# Nanobody edits at the interface with a PIN domain-containing protein

The target was a PIN domain-containing protein from Bacteroidota.

Target sequence: MTYKTVFVDSDIILDMMLERDPFNKFSKMLFQEAKTKSFAIYTSALVFANLHYLIAKYFDRNIAKEQLRVLSKLITIISFDEEHVKLALSSEHVDFEDTVQYQIANKNNCDLIITRNTKHYKRFDIPVLTAEQFLRQL

Starting nanobody, numbered sequentially along the chain: EVQLVESGGGLVQPGGSLTLSCAASGFTSKRPFTAWYRQAPGKKRELVAAINWLGSIVYMDSVKGRFTISRDNAKNSVYLQMNSLRAEDTAVYYCARPESGEYLKLSWGQGTLVTVSS

Predicted complex (target, then binder):
């Protein structure tokens, strides 16, 4: 196994939490495999803030907090600061949030980004796989 | 299109019990996030209880210890057991689930009326 620290975006997490077919099978398996394998799942503090906003808006604030509490036991949360934002703003990449996530993953030396939309991260110098592609390499 | 059907509402005396059911069709998921909300006349719809994909549960404070949410994966159904009912539990009860094709959108049932009265 060549990857030790894998960064997941909000879609991977939502696929698991909201059971979004057909992706939820792979996202759930990804988190299950992390319990017994030698890799760790990372995401950013920014993803947590976004998830809280979305779940609170569409469901309820108490649901959002409890869902994130459960998630925090399954995943390593990495910080972000002004440097990540400044690097993203100076980038020519049109999707600001994707660029911030890349900068956070890169600064924390994540080996891999896992996403449904590999095209969004194609321009960055970090390996990118779908959850299915990663699981097939284990 | 997702369809949710609530059932089990009715008239009950204070201190009584009811079991509400939420049957879902149009979903392929076996462990869906599902929430129960209620709306009393003249009030906003409020969360009562929710259960997530891992079985983690949230209750509103006023129903803790009296209401229990559960899920039957084989029947694709979610239940709300309501014990020690009070007059203030009188409301239309709705179940809600995320829609499969739009992850930020909820599907709602038609609702089932619970009346707690002597």
């Amino acid at each position: 196994m060549t990857y030790k620290t894998v960064f997941v975006d909000s879609d991977i997490i939502l696929d698991m939490m909201l059971e979004r077919d057909p992706f939820n099978k792979f996202s759930k398996m990804l988190f299950q495999e992390a319990k017994t394998k030698s890799f760790a799942i990372y995401t950013s503090a920014l993803v947590f803030a976004n998830l809280h906003y979305l779940i609170a808006k569409y469901f309820d604030r108490n649901i959002a907090k409890e869902q994130l509490r459960v998630l925090s036991k399954l995943i390593t949360i990495i910080s972000f600061d002004e440097e990540h934002v400044k690097l993203a703003l100076s980038s020519e990449h049109v999707d600001f949030e994707d660029t911030v996530q890349y900068q956070i993953a890169n600064k924390n030396n994540c080996d891999l980004i896992i996403t449904r939309n590999t095209k969004h991260y194609k321009r960055f110098d970090i390996p990118v796989l779908t959850a299915e592609q990663f699981l097939r390499q284990l | 299109e997702v369809q949710l059907v609530e059932s089990g509402g009715g008239l009950v005396q204070p201190g009584g019990s009811l079991t509400l059911s939420c049957a879902a069709s149009g979903f392929t998921s076996k462990r869906p996030f599902t929430a129960w909300y209620r709306q009393a006349p003249g009030k906003k719809r409020e969360l009562v209880a929710a259960i997530n994909w891992l079985g983690s549960i949230v209750y509103m404070d006023s129903v803790k210890g009296r209401f229990t949410i559960s899920r039957d994966n084989a029947k694709n159904s979610v239940y709300l057991q309501m014990n020690s009912l009070r007059a203030e539990d009188t409301a239309v009860y709705y179940c809600a689930r995320p829609e499969s094709g739009e992850y930020l959108k909820l599907s709602w049932g038609q609702g089932t009326l619970v009346t707690v009265s002597s």

All structures and binding outcomes here were computed predictions, not measurements.

## CDR3 near target Y58 and F59

Trial 1 made the edit L104V in the binder's CDR3, where the leucine rested against target L54 and Y58. Versus the starting design, the variant was probably an equally good binder, and it was not kept. Valine retained target Y58 and traded target L54 for L14 and L18, while binder V58 lost target N62. One set of hydrophobic contacts seemingly stood in for another.

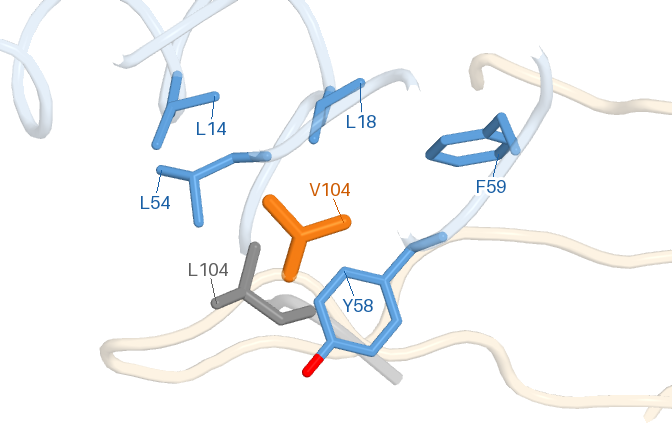
Binder L104V with target L14, L18, L54, Y58 and F59, showing the old side chain in gray, the new one in orange and target residues in blue. The close-ups each come from a single predicted structure, whose polar contacts are dashed; some don't hold up in repeat predictions, and the text doesn't count them.

Trial 2 tested L106F, at a CDR3 leucine lying against target F59. Relative to the start, it was predicted to bind worse. The variant had no reliably modelled placement, so contacts could not explain the drop.

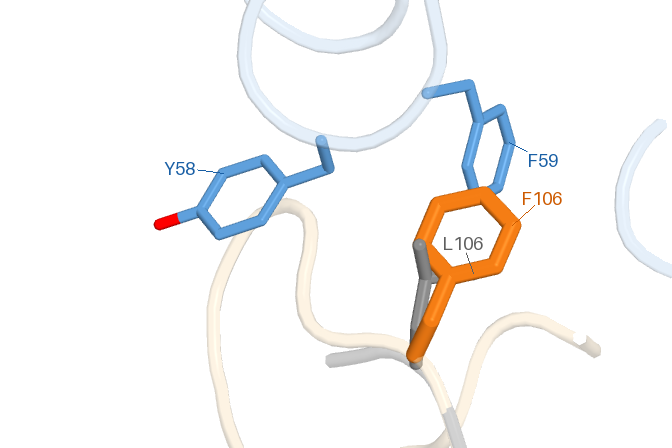
Binder L106F, laid onto the earlier design's pose, with target Y58 and F59.

Trial 3 tested P98I, at a CDR3 proline touching target L18 and F59. Compared with the start, this was predicted to reduce affinity. No dependable binding geometry emerged. Isoleucine is also nonpolar, so proline's shape or its restraint on the loop may have mattered.

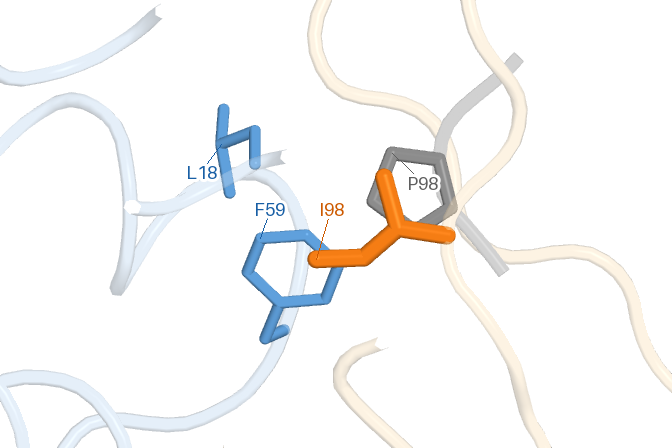
Binder P98I with target L18 and F59.

Trial 4 returned to the leucine beside target L54 and Y58 with L104H. In the prediction, the edit appeared to compromise binding. The complex was too uncertain to read, but a polar ring plausibly suited this greasy patch less than leucine or valine did.

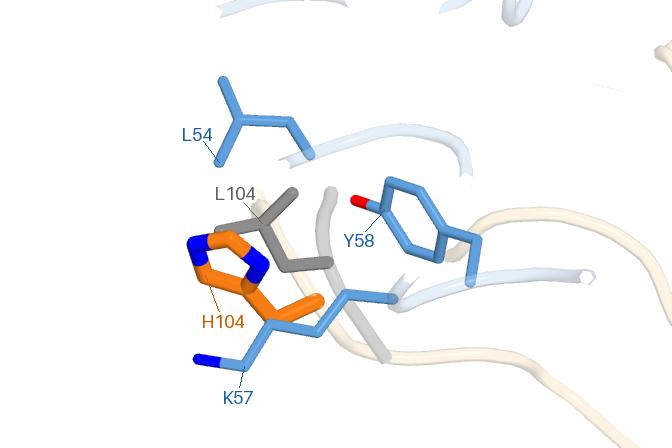
Binder L104H with target L54, K57 and Y58.

Trial 5 replaced that same leucine through L104E. The edit was expected to leave the nanobody less able to bind. Again the placement was unresolved, although the cost of burying a charge among hydrophobic residues was a likely cause.

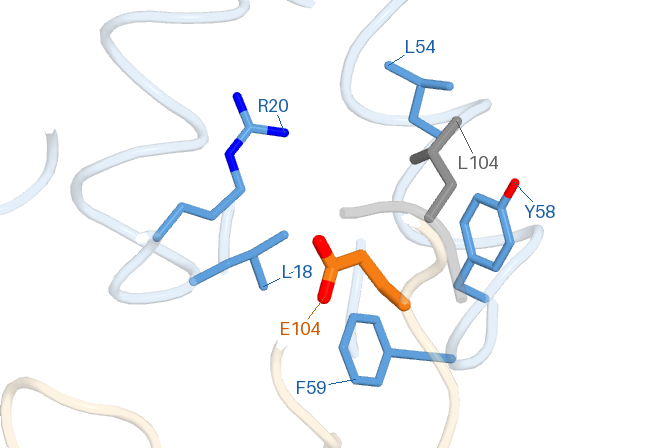
Binder L104E with target L18, R20, L54, Y58 and F59.

## CDR2 beside target E66

Trial 6 made S56D, at a CDR2 serine hydrogen-bonded to target E66. Versus the start, still the best design so far, the variant was predicted to be the weaker binder. Its contacts could not be assigned with confidence, but aspartate presumably replaced a hydrogen bond with repulsion between two negative charges.

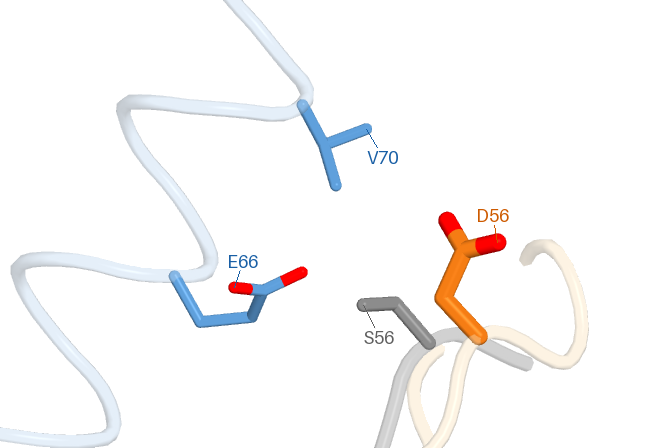
Binder S56D with target E66 and V70.

## CDR3 between target R20 and F59

Trial 7 tested L106G, at the leucine that met target F59. Relative to the start, it was computed to bind worse. No convincing complex was modelled. Glycine may have left target F59 uncovered, loosened the loop, or both.

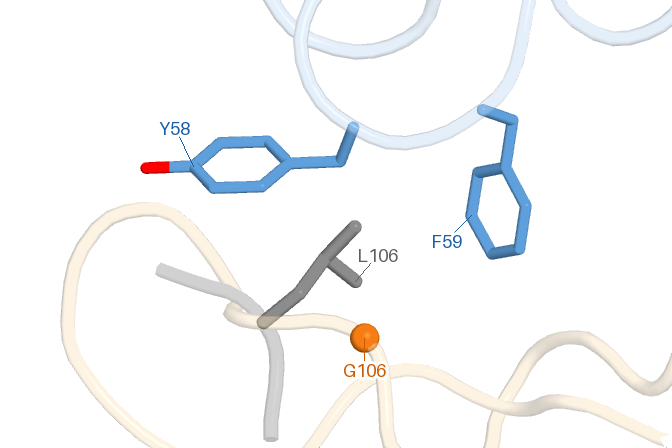
Binder L106G with target Y58 and F59.

Trial 8 made Y103G, at a CDR3 tyrosine with no consistent target contact. Compared with the start, this was predicted to enhance affinity greatly, and it became the best design so far. The glycine backbone hydrogen-bonded to target R20, and binder G101 gained a backbone-to-backbone hydrogen bond with target D21. Binder W53 also reached target Q67, and binder L104 reached target F59. Removing the bulky ring and freeing the backbone probably let the loop settle closer.

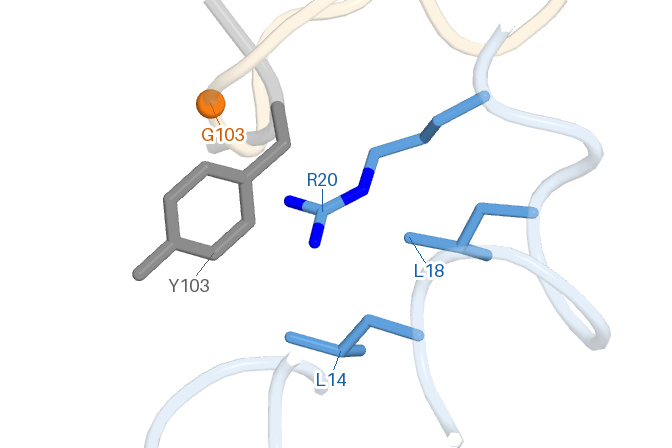
Binder Y103G with target L14, L18 and R20.

Trial 9 added L104I to the Y103G design, where the leucine touched target L14, L54, Y58 and F59. As modelled, the edit appeared to compromise binding severely, and it was dropped. Isoleucine kept those partners and added target L18, while binder S100 met target D21. However, binder Y37 lost its hydrogen bond to the target F59 backbone, binder P98 lost F59, and binder W53 lost target Q67. In this background, a local gain may have come at the expense of the wider fit.

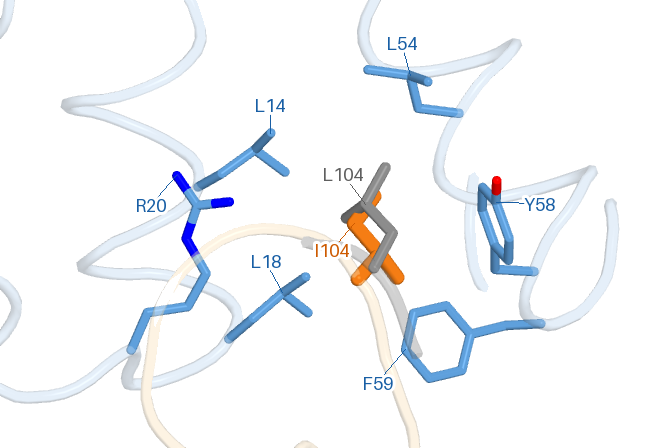
Binder L104I with target L14, L18, R20, L54, Y58 and F59.

## CDR1 at target E19

Trial 10 made P32K, at a CDR1 proline that only grazed target E19. The edit was expected to leave the nanobody better able to bind, and it was carried forward with Y103G. The K32 backbone hydrogen-bonded to target E19, and binder R31 now leaned on E19 too, although binder L104 lost target F59. Proline lacks a backbone NH and restricts loop shape, so its removal may have mattered more than lysine's charge.

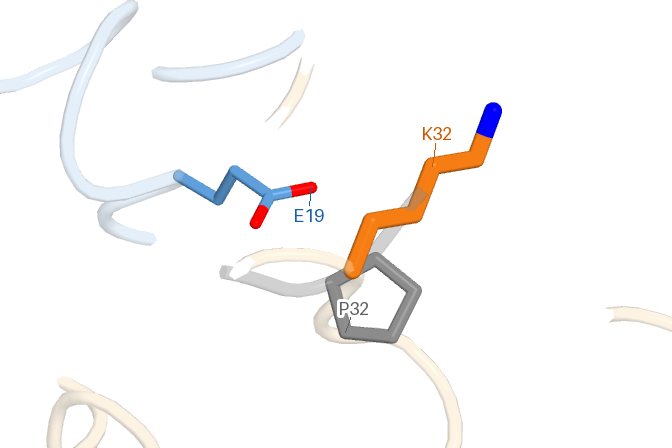
Binder P32K with target E19.

## CDR3 and CDR2 on the target helices

Trial 11 tested L104I with P32K now present and the leucine touching target L14, L54 and Y58. Versus the best design so far, the variant was predicted to be an equally good binder, so leucine stayed. Isoleucine held those contacts and added target L18 and F59, without the losses seen in trial 9. The altered CDR1 may have made the interface more tolerant, but the extra contacts brought no predicted benefit.

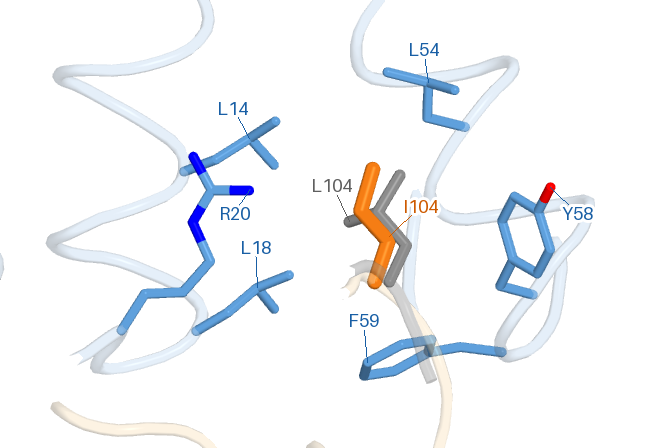
Binder L104I among target L14, L18, R20, L54, Y58 and F59.

Trial 12 made N52L, at a CDR2 asparagine hydrogen-bonded to target Q67. Relative to the best design so far, it was predicted to bind better, and it was kept. Leucine lay against target E66 and Q67, binder F33 exchanged target Q67 for L18, and binder L104 regained target F59. Glutamate and glutamine have nonpolar stems beneath their polar tips, and covering these may have been worth more than the hydrogen bond.

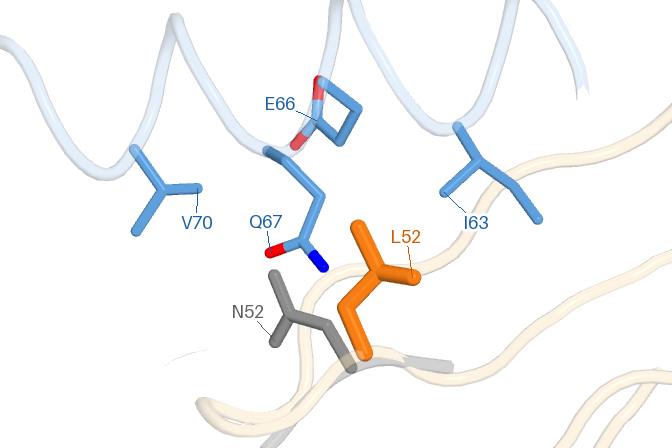
Binder N52L with target I63, E66, Q67 and V70.

Trial 13 applied L106F to this new background, where the leucine still touched target F59. Compared with the best design so far, it was predicted to preserve affinity and was not adopted. Phenylalanine kept target F59, while binder G103 lost its bond to target R20 and binder L104 lost target L14. The edits accumulated since trial 2 perhaps helped the interface accommodate the larger ring.

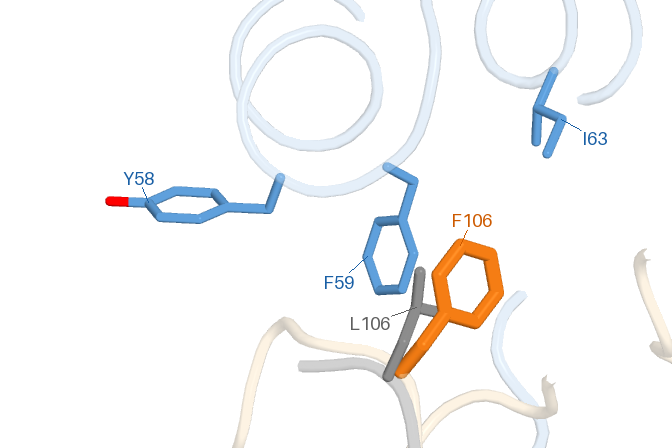
Binder L106F with target Y58, F59 and I63.

## Basic residues in CDR1 and CDR3

Trial 14 made R31N, at a CDR1 arginine that rested on target E19 and hydrogen-bonded to its backbone. The edit appeared neutral in the prediction, so arginine stayed. Asparagine reproduced both interactions and added a hydrogen bond to target D21, suggesting that a positive charge was not essential here.

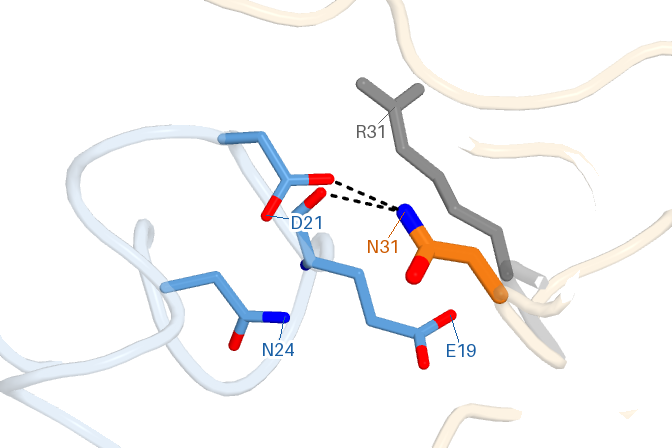
Binder R31N with target E19, D21 and N24.

Trial 15 tested K105W, at a CDR3 lysine in only marginal contact with target F59. It was expected to leave the nanobody less able to bind than the best design so far, and it was dropped. Tryptophan found no stable partner, and the binder shifted. Binder W53 gained target L18, I55 and F59, but binder R31 lost its packing against target E19, binder K32 lost its bond to E19, and binder F33 lost target L18. The loosened CDR1 grip probably outweighed the new packing.

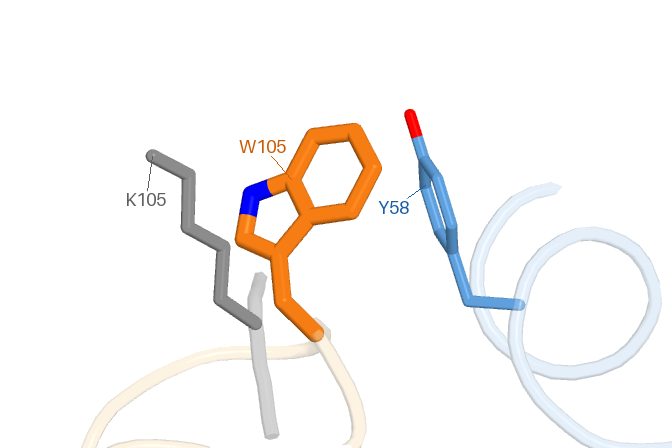
Binder K105W with target Y58.

## The whole interface

The best design overall carried Y103G, P32K and N52L, and was predicted to bind far better than the start, with a confidently modelled interface.

Final nanobody: EVQLVESGGGLVQPGGSLTLSCAASGFTSKRKFTAWYRQAPGKKRELVAAILWLGSIVYMDSVKGRFTISRDNAKNSVYLQMNSLRAEDTAVYYCARPESGEGLKLSWGQGTLVTVSS

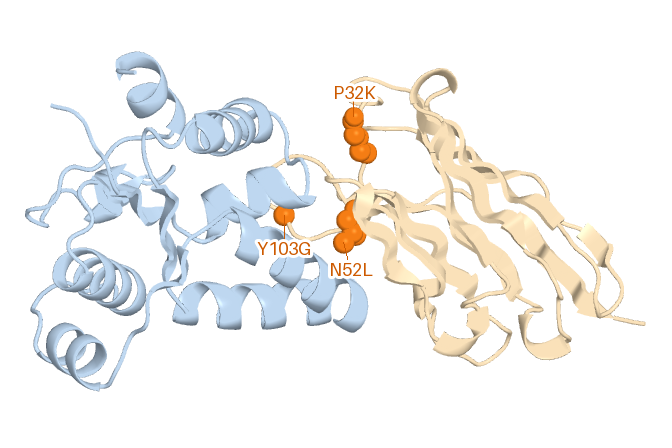
The final complex, with the target in pale blue, the binder in pale orange and side chains that differ from the start as orange spheres.

The predictions favored a binder whose backbone could hydrogen-bond to the target's E19 to D21 loop. Binder K32 and F33 did this from CDR1, and G101, E102 and G103 from CDR3, with E102 also forming a salt bridge to target R116. Glycine was preferred over tyrosine at binder position 103, and lysine over proline at 32, while 31 accepted arginine or asparagine.

On the target helices, they favored mostly nonpolar side chains: binder P98 and L106 against target F59, an aliphatic residue at binder 104, most dependably leucine, and binder L52 across target E66 and Q67. Binder F33, Y37, L47 and W53 also supported this surface, but were never varied.

The predictions argued against histidine or glutamate at binder 104, aspartate at 56, isoleucine at 98, glycine at 106 and tryptophan at 105. L104I and L106F were unfavorable in one background and neutral in another, so each edit was best judged by its modelled effect on the whole interface.